A leucine juts from a helix of the target, an Lrp/AsnC family transcriptional regulator from Phocaeicola paurosaccharolyticus, in the middle of the surface that our nanobody covers. Beside the helix runs a strand whose backbone is available for hydrogen bonding.

The target sequence: MYTAIVDADRIDRGFTVYCNIGFKQINRSLTDEFREQANSWDEVTECYNVSGDFDFIMKVSVQGMKEYQEFILHKVGALEYVSRIQSIFVMETLKQSYGVRL

The starting nanobody, 121 residues long: QVQLVESGGGLVQAGGSLRLSCTASGYVDSFAREAWYRQAPGKERELVAAILLDGTIRYADSVKGRFTISRDNTKNTVSLQMDSLKPEDTAVYYCNAIEVPNGNAEWYVFWGQGTQVTVSS

Folding the sequences together gives this model.
Amino acid sequence: MYTAIVDADRIDRGFTVYCNIGFKQINRSLTDEFREQANSWDEVTECYNVSGDFDFIMKVSVQGMKEYQEFILHKVGALEYVSRIQSIFVMETLKQSYGVRL
Amino acid sequence: QVQLVESGGGLVQAGGSLRLSCTASGYVDSFAREAWYRQAPGKERELVAAILLDGTIRYADSVKGRFTISRDNTKNTVSLQMDSLKPEDTAVYYCNAIEVPNGNAEWYVFWGQGTQVTVSS
């Protein structure tokens, strides 16, 4: 009984930011290093190498703006190959789906 | 374009002092974080000291009580006063700054080229 209540009490309390990352100069070695870094950060739930104006996009989930700033300033901003960081703050999740195609 | 230029490195005997300075050239609205990092040969680069826009300061445990970070916004300069230097403080010291123009979504990360500090016994 009580276990079901805890599972049903899931609350999207995460402060979600999509973070575009630009390198000074991208190459395979730095991409491999960044992959390891992103995998080590509990704040990062998704990370993609993308086309366009930025090199990567990360989905960051933290408790709030202060925790996000701590993450960016002390972890991402500490990487010598990162030159630009663009934050796209999620105001409301309108749909979220994780499925395996059938 | 912002450039960070370090100065003040050099050779000093153990127990001595050095003052490192990092000056930002170009237009800068404000830095959200300014920091000093160091890297000894064969070691990972490590944070030495950081100062945030709100004045919050952090030090690595290995330098606490010996090093003092300070900022002069009128000169766009961040300094690291290093006292009671030890041979293990020998490293290349790097200035790091993160700019957040007008409280926006895009942040810029800058690094200096580094300045050598050598502490002899």
């Amino acid at each position: 009984m009580y276990t079901a209540i805890v599972d049903a009490d899931r609350i999207d309390r995460g402060f979600t930011v999509y973070c575009n990352i630009g390198f000074k100069q991208i190459n395979r070695s730095l991409t491999d290093e960044f992959r390891e870094q992103a995998n080590s950060w509990d704040e990062v739930t998704e990370c993609y190498n993308v086309s366009g104006d930025f090199d990567f996009i990360m989905k960051v989930s933290v408790q709030g703006m202060k925790e996000y700033q701590e993450f960016i300033l002390h972890k991402v901003g500490a990487l010598e190959y990162v030159s630009r960081i663009q934050s796209i703050f999620v105001m409301e999740t309108l749909k979220q789906s994780y499925g395996v195609r059938l | 374009q912002v450039q960070l230029v370090e100065s003040g490195g050099g050779l000093v005997q153990a127990g001595g002092s050095l003052r490192l300075s990092c000056t930002a050239s170009g237009y800068v609205d404000s830095f959200a974080r300014e920091a000093w990092y160091r890297q000894a040969p064969g070691k990972e680069r490590e944070l030495v000291a950081a100062i945030l826009l709100d004045g919050t300061i952090r030090y690595a445990d290995s330098v606490k009580g010996r090093f003092t970070i300070s900022r002069d916004n009128t000169k766009n300069t961040v300094s690291l006063q290093m006292d009671s230097l030890k041979p293990e403080d020998t490293a290349v010291y790097y200035c790091n700054a993160i700019e957040v123009p007008n409280g926006n979504a895009e942040w810029y990360v800058f690094w200096g080229q580094g300045t050598q500090v050598t502490v002899s016994s």

Numbering runs sequentially along each chain, with no antibody scheme applied. Every structure and binding change here comes from a computational model, and none has been measured.

That leucine is the target's L73, and at the start the binder's R33, I98 and W107 all rest against it. The binder's CDR3 loop also pairs with the strand, backbone to backbone, through A105, W107 and V109. On the flanks, binder R45 and R58 form salt bridges with target E80 and E70. A script picks the mutations, and each trial builds on the running best.

## Trial 1: position 33

With R to K at position 33, the binder's predicted grip tightens greatly. In CDR1, lysine keeps arginine's packing against target L73 and the hydrogen bond to its backbone, but lets go of target H74. Meanwhile binder N104 gains contacts with target M65 and Q69, so some of the benefit may come from CDR3 settling differently. This becomes the running best.

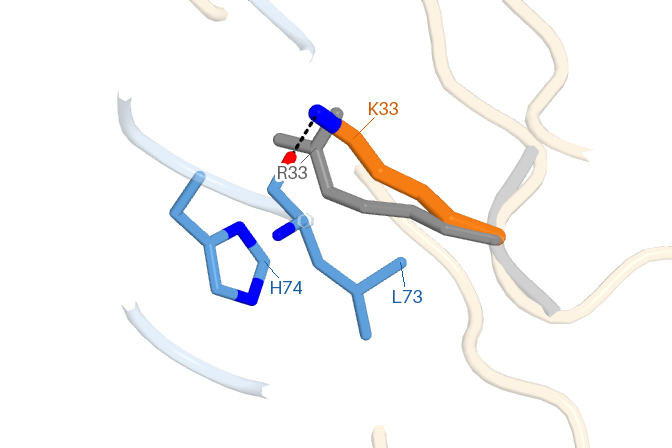
R to K at position 33, with the old side chain in gray, the new one in orange, and target L73 and H74 in blue. The close-ups each come from a single predicted structure, whose polar contacts are dashed; the text counts only contacts that most of the models share.

## Trial 2: position 96

Under N to K at position 96, predicted affinity goes down sharply. The asparagine, at the base of CDR3, only grazes target G77. With lysine, the model cannot place the binder reliably. A long, charged side chain may not fit here, but there are no dependable contacts to confirm that.

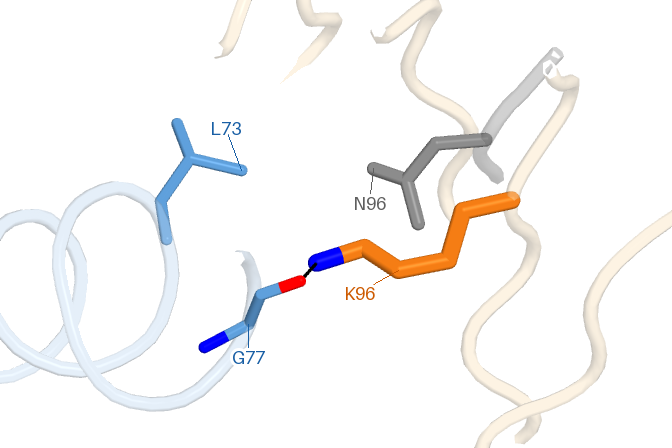
N to K at position 96, with target L73 and G77.

## Trial 3: position 33

The binder is changed by K to G at position 33, and what follows is weaker predicted binding. Lysine's hold on target L73 disappears, and glycine merely brushes target Q69. The binder shifts, with its R58 leaving target H74 and its I98 leaving L73. The lysine seems to help set the binder's position on the helix.

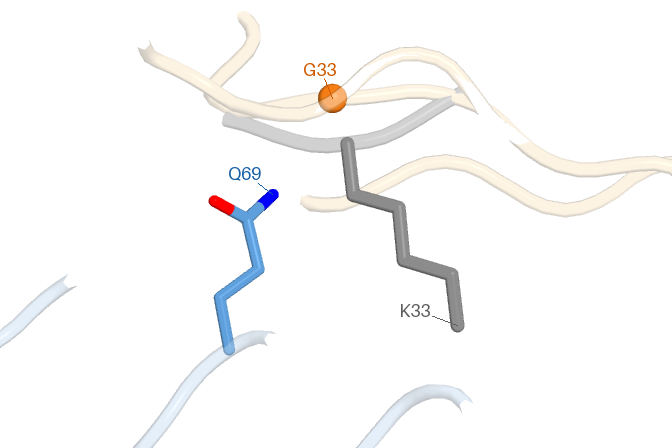
K to G at position 33 near target Q69, with the old binder laid onto the new pose.

## Trial 4: positions 98, 104 and 108

Introduce I to Y at position 98, N to D at position 104 and Y to W at position 108, and you get a steep decline in predicted binding. Position 98 trades target L73 and G77 for I72 and I85, position 104 loses its steady contacts, and position 108 still lies against target R84. The whole binder shifts, perhaps to accommodate the tyrosine, though the three CDR3 mutations cannot be separated.

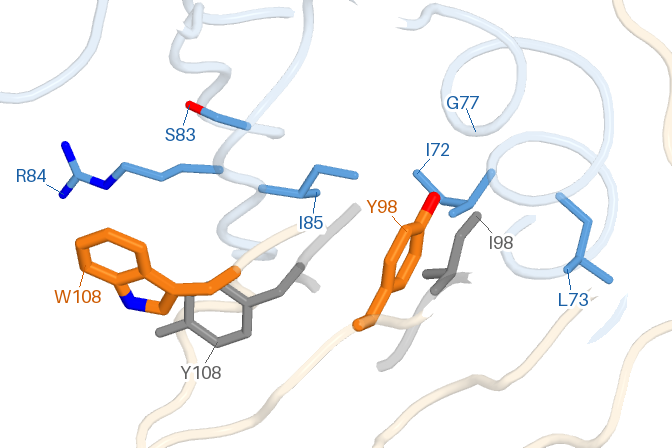
I to Y at position 98 and Y to W at position 108, with target I72, L73, G77, R84 and I85.

## Trial 5: position 109

V to L at position 109 is classed as affinity-reducing in the model. Leucine keeps valine's backbone bond to target S83 and its packing against G77, V82 and S83, while also reaching R84 and I85. The contacts don't explain the loss, but they do show that touching more of the target need not mean a better fit.

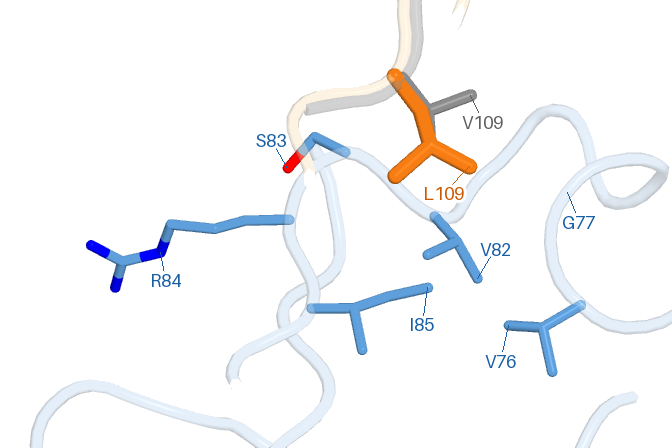
V to L at position 109, with target G77 and V82 through I85.

## Trial 6: position 105

With A to R at position 105, the modelled grip neither tightens nor loosens appreciably. Both residues make the same backbone bond to target S87, which probably explains why the side chain matters so little. The running best keeps alanine.

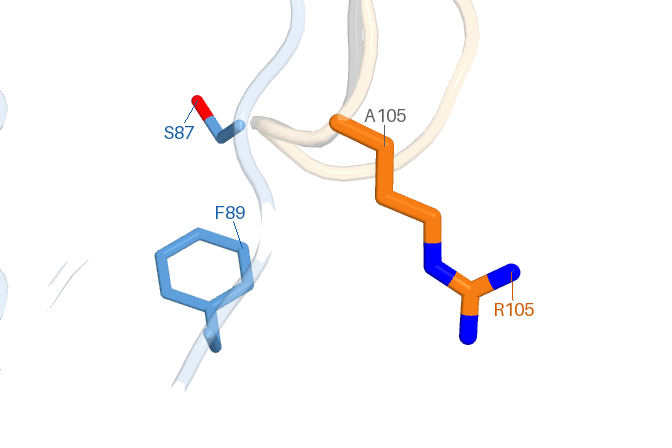
A to R at position 105, with target S87 and F89.

## Trial 7: position 104

Under N to H at position 104, computed affinity goes down. Asparagine nestles against target M65 and Q69, hydrogen bonds to Q69 and makes a backbone hydrogen bond with S87. Histidine only skims target Q69, S87 and F89, so the lost contacts are a likely cause.

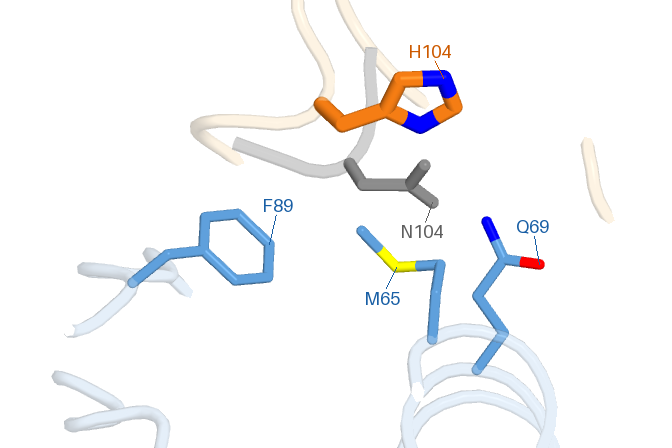
N to H at position 104, with target M65, Q69 and F89.

## Trial 8: positions 98, 104 and 105

The binder takes I to S at position 98, N to R at position 104 and A to L at position 105, and predicted binding is badly impaired. Neither S98 nor R104 keeps a steady contact, and L105 loses the backbone bond to target S87. CDR3 appears to loosen from helix and strand together, though no single mutation can be blamed.

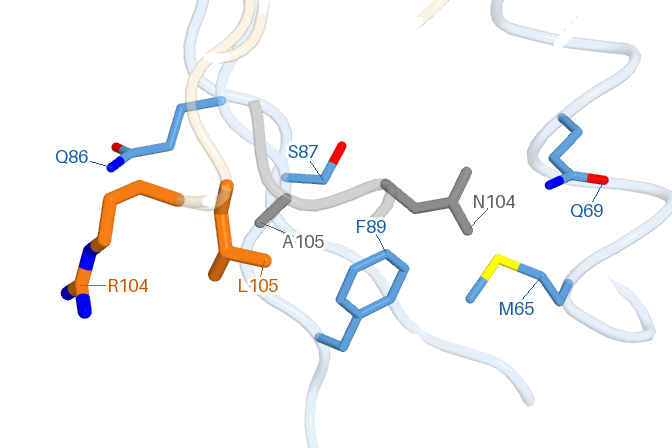
A to L at position 105 and N to R at position 104, with target M65, Q69, Q86, S87 and F89.

## Trial 9: position 104

Introduce N to F at position 104 and you get no real shift in predicted binding. Phenylalanine gives up target M65 and the hydrogen bond to Q69, yet unlike histidine it retains the packing against Q69 and the backbone bond with S87. That suggests asparagine's amide is dispensable. The running best still carries only the lysine from trial 1.

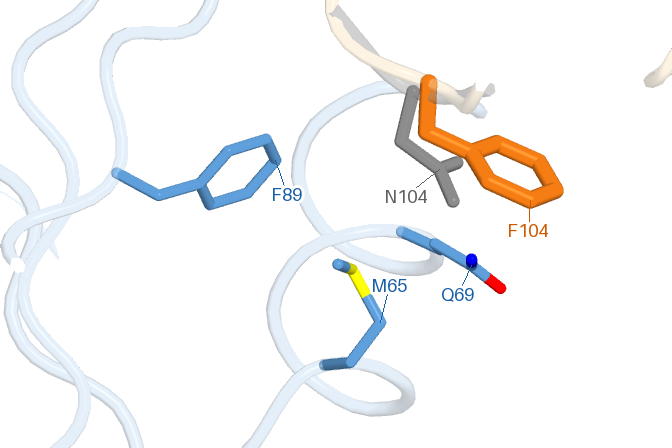
N to F at position 104, with target M65, Q69 and F89.

## Trial 10: position 32

The model puts A to I at position 32 in the affinity-reducing class. This CDR1 residue goes from grazing target L73 to pressing against it. However, binder R58 loses its hydrogen bond to target H74, and binder N104 its packing against target Q69. The added bulk may unsettle contacts elsewhere.

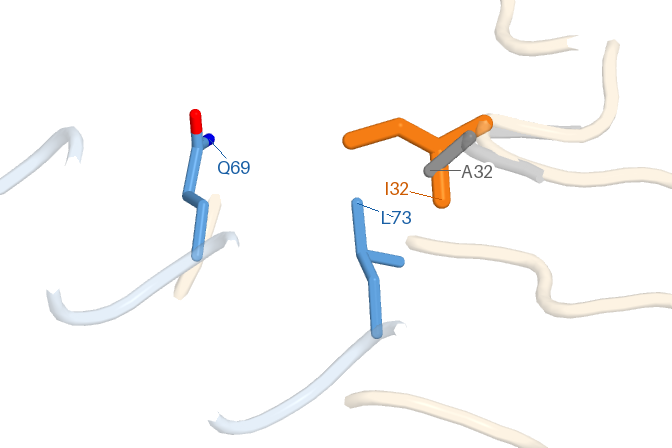
A to I at position 32, with target Q69 and L73.

## Trial 11: position 98

With I to R at position 98, the predicted grip loosens dramatically. Isoleucine covers target L73 and G77, whereas arginine offers a hydrogen bond to the G77 backbone. Binder K33 also loses its bond to target L73, and binder R58 leaves target H74. A glycine leaves a shallow hollow on a helix, and a compact hydrophobic side chain probably suits this one better than a long, charged one.

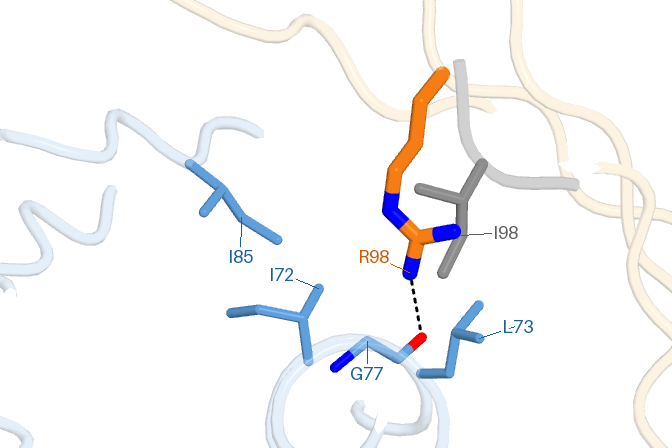
I to R at position 98, with target I72, L73, G77 and I85.

## Trial 12: positions 34, 104 and 107

Under E to M at position 34, N to G at position 104 and W to Y at position 107, predicted affinity goes up. Position 34 has no lasting target contact before or after, and G104 gives up those of asparagine. Tyrosine drops tryptophan's contacts with target Q69 and S87, but stays against the hydrophobic I72, L73 and I85 and keeps the backbone bond to I85. This trial alone cannot divide the credit, and all three mutations enter the running best.

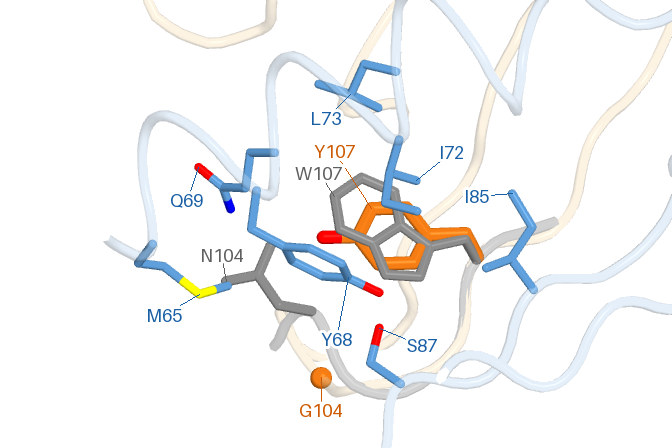
W to Y at position 107 and N to G at position 104, with target M65, Q69, I72, L73, I85 and S87.

## Trial 13: position 107

The binder is changed back by Y to W at position 107, and predicted binding suffers. Tryptophan keeps target I72, L73 and the backbone bond to I85, but no longer packs against I85. Binder E106 also swaps target Q86 for a salt bridge with R84. This reversal isolates tyrosine as the better residue in this background, perhaps because its smaller ring fits more neatly between helix and strand.

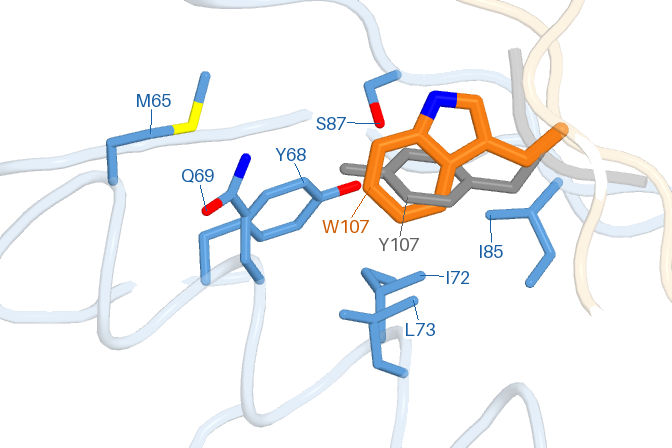
Y to W at position 107, with target I72, L73 and I85.

## Trial 14: positions 98, 106 and 109

Introduce I to Q at position 98, E to N at position 106 and V to L at position 109, and you get a large decline in modelled binding. Q98 leaves target L73 and G77, N106 moves from target Q86 to R84, and L109 loses target G77 and V82. The binder shifts, breaking the bond from its A105 to target S87. This echoes trials 5 and 11, though each mutation's share is unknown.

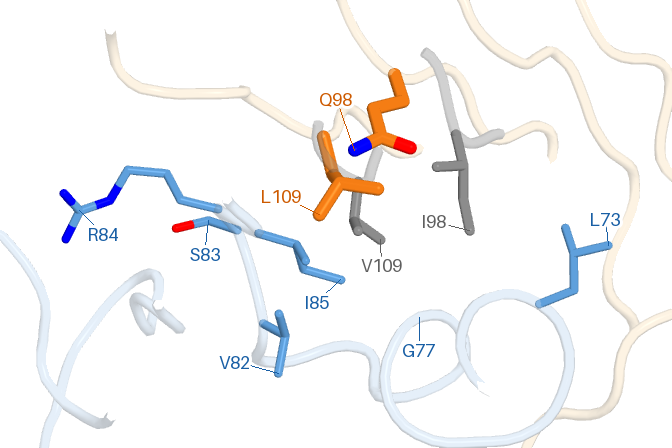
V to L at position 109 and I to Q at position 98, with target L73, G77 and V82 through I85.

## Trial 15: position 100

V to A at position 100 is predicted to be affinity-enhancing. Neither residue makes steady contact with the target. Further along CDR3, G104 gains a backbone hydrogen bond with target S87, while A105 stops packing against that serine and E106 leaves target Q86. The smaller side chain may let the loop settle differently, but the contacts give no clear explanation. A100 joins the running best.

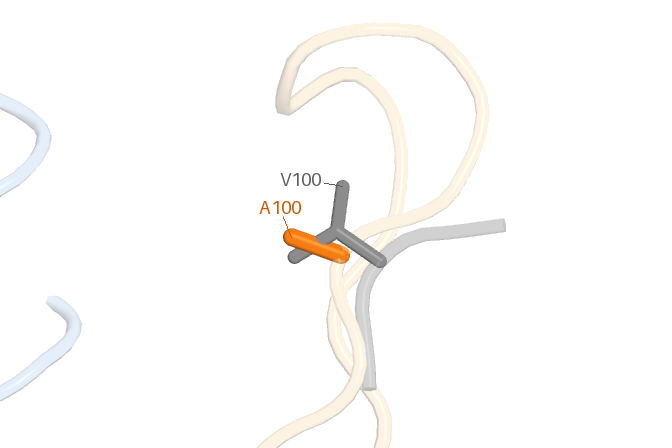
V to A at position 100, with no target residue close enough to draw.

## Trial 16: position 104

With G to R at position 104, the computed grip loosens. The residue's backbone hydrogen bond moves from target S87 to Q86, and binder A105 and E106 regain the contacts they lost in trial 15. Together, the two trials hint that this loop does better when arranged with position 104 bonded to S87.

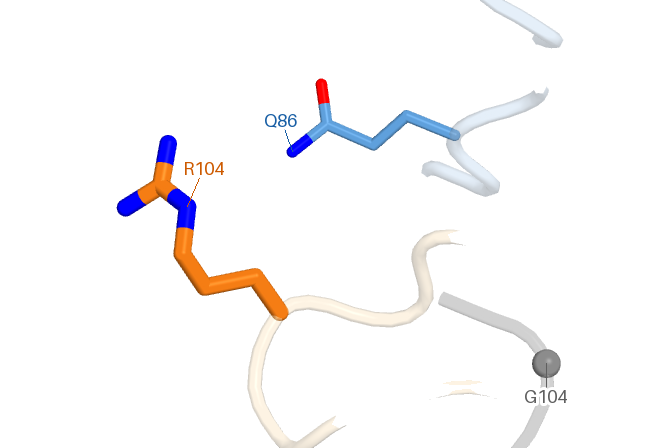
G to R at position 104 near target Q86, with the old binder laid onto the new pose.

## Trial 17: positions 103, 107 and 109

Under G to H at position 103, Y to R at position 107 and V to L at position 109, predicted affinity drops steeply. H103 reaches target F89, and L109 adds target R84 and I85. R107 hydrogen bonds to target Q69 but abandons the packing against I72, L73 and I85, while binder G104 and A105 lose their bonds to target S87. Removing the aromatic ring is a plausible cause, although L109 was also unfavorable alone.

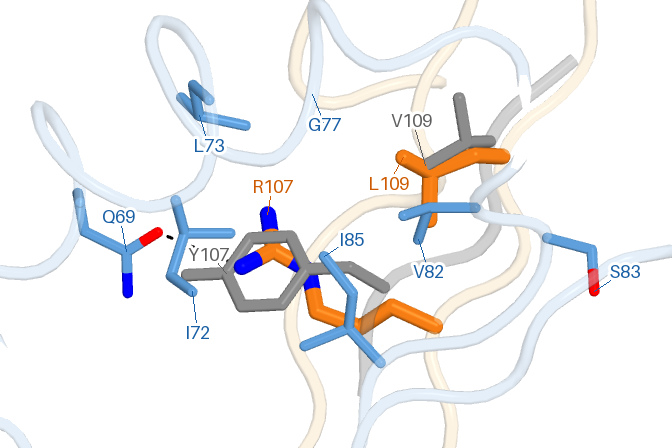
Y to R at position 107 and V to L at position 109, with target Q69, I72, L73, G77, V82, S83 and I85.

## Trial 18: positions 103, 104 and 108

The binder receives G to P at position 103, G to I at position 104 and Y to F at position 108, and weaker predicted binding follows. P103 gains a backbone hydrogen bond with target Q69, I104 trades the bond to target S87 for packing against F89, and F108 stays on target R84. Replacing both glycines may restrict the loop's turn, but this trial does not isolate that effect.

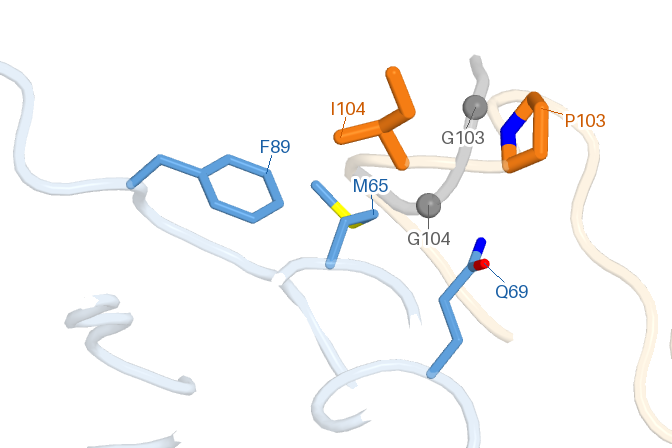
G to I at position 104 and G to P at position 103, with target M65, Q69 and F89.

## What this target wants

The best design overall comes from trial 15: QVQLVESGGGLVQAGGSLRLSCTASGYVDSFAKMAWYRQAPGKERELVAAILLDGTIRYADSVKGRFTISRDNTKNTVSLQMDSLKPEDTAVYYCNAIEAPNGGAEYYVFWGQGTQVTVSS

It carries R to K at position 33, E to M at position 34, V to A at position 100, N to G at position 104 and W to Y at position 107. It is predicted to bind far better than the starting nanobody, and its interface is modelled with confidence.

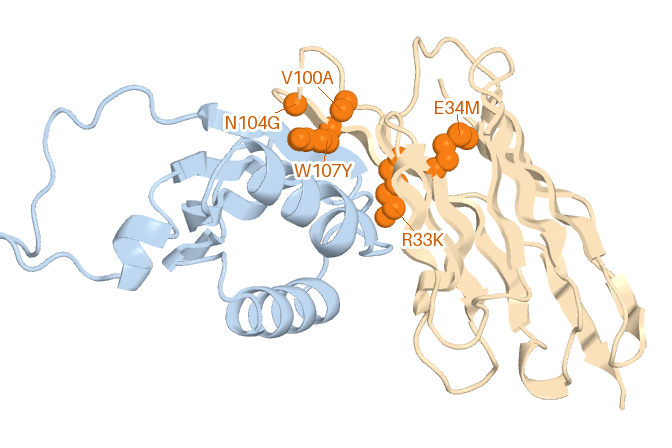
The final complex, with the target in pale blue, the binder in pale orange and the side chains that differ from the start as orange spheres.

On the helix, the predictions favor a close fit around target L73 and G77. That means lysine at binder position 33 to reach the L73 backbone, a small alanine at 32 and hydrophobic isoleucine at 98. Every design that replaced I98 fared far worse, though only arginine was tested alone. The binder's R45 and R58 salt bridges, and its Y37 and W111 against target A78, persist on the flanks but were never tested by mutation.

Along the strand, the predictions favor keeping binder positions 105, 107 and 109 paired with the backbone of target S87, I85 and S83. Tyrosine does best at 107, where it spans helix and strand, valine beats leucine at 109, and 105 accepts alanine or arginine. The preferred loop also has alanine at 100 and a glycine at 104 that bonds with target S87.

The changes to avoid, by these predictions, are long, positively charged side chains at 96 and 98, glycine at 33, histidine or arginine at 104, and extra bulk at 32 or 109, even when that bulk adds contacts.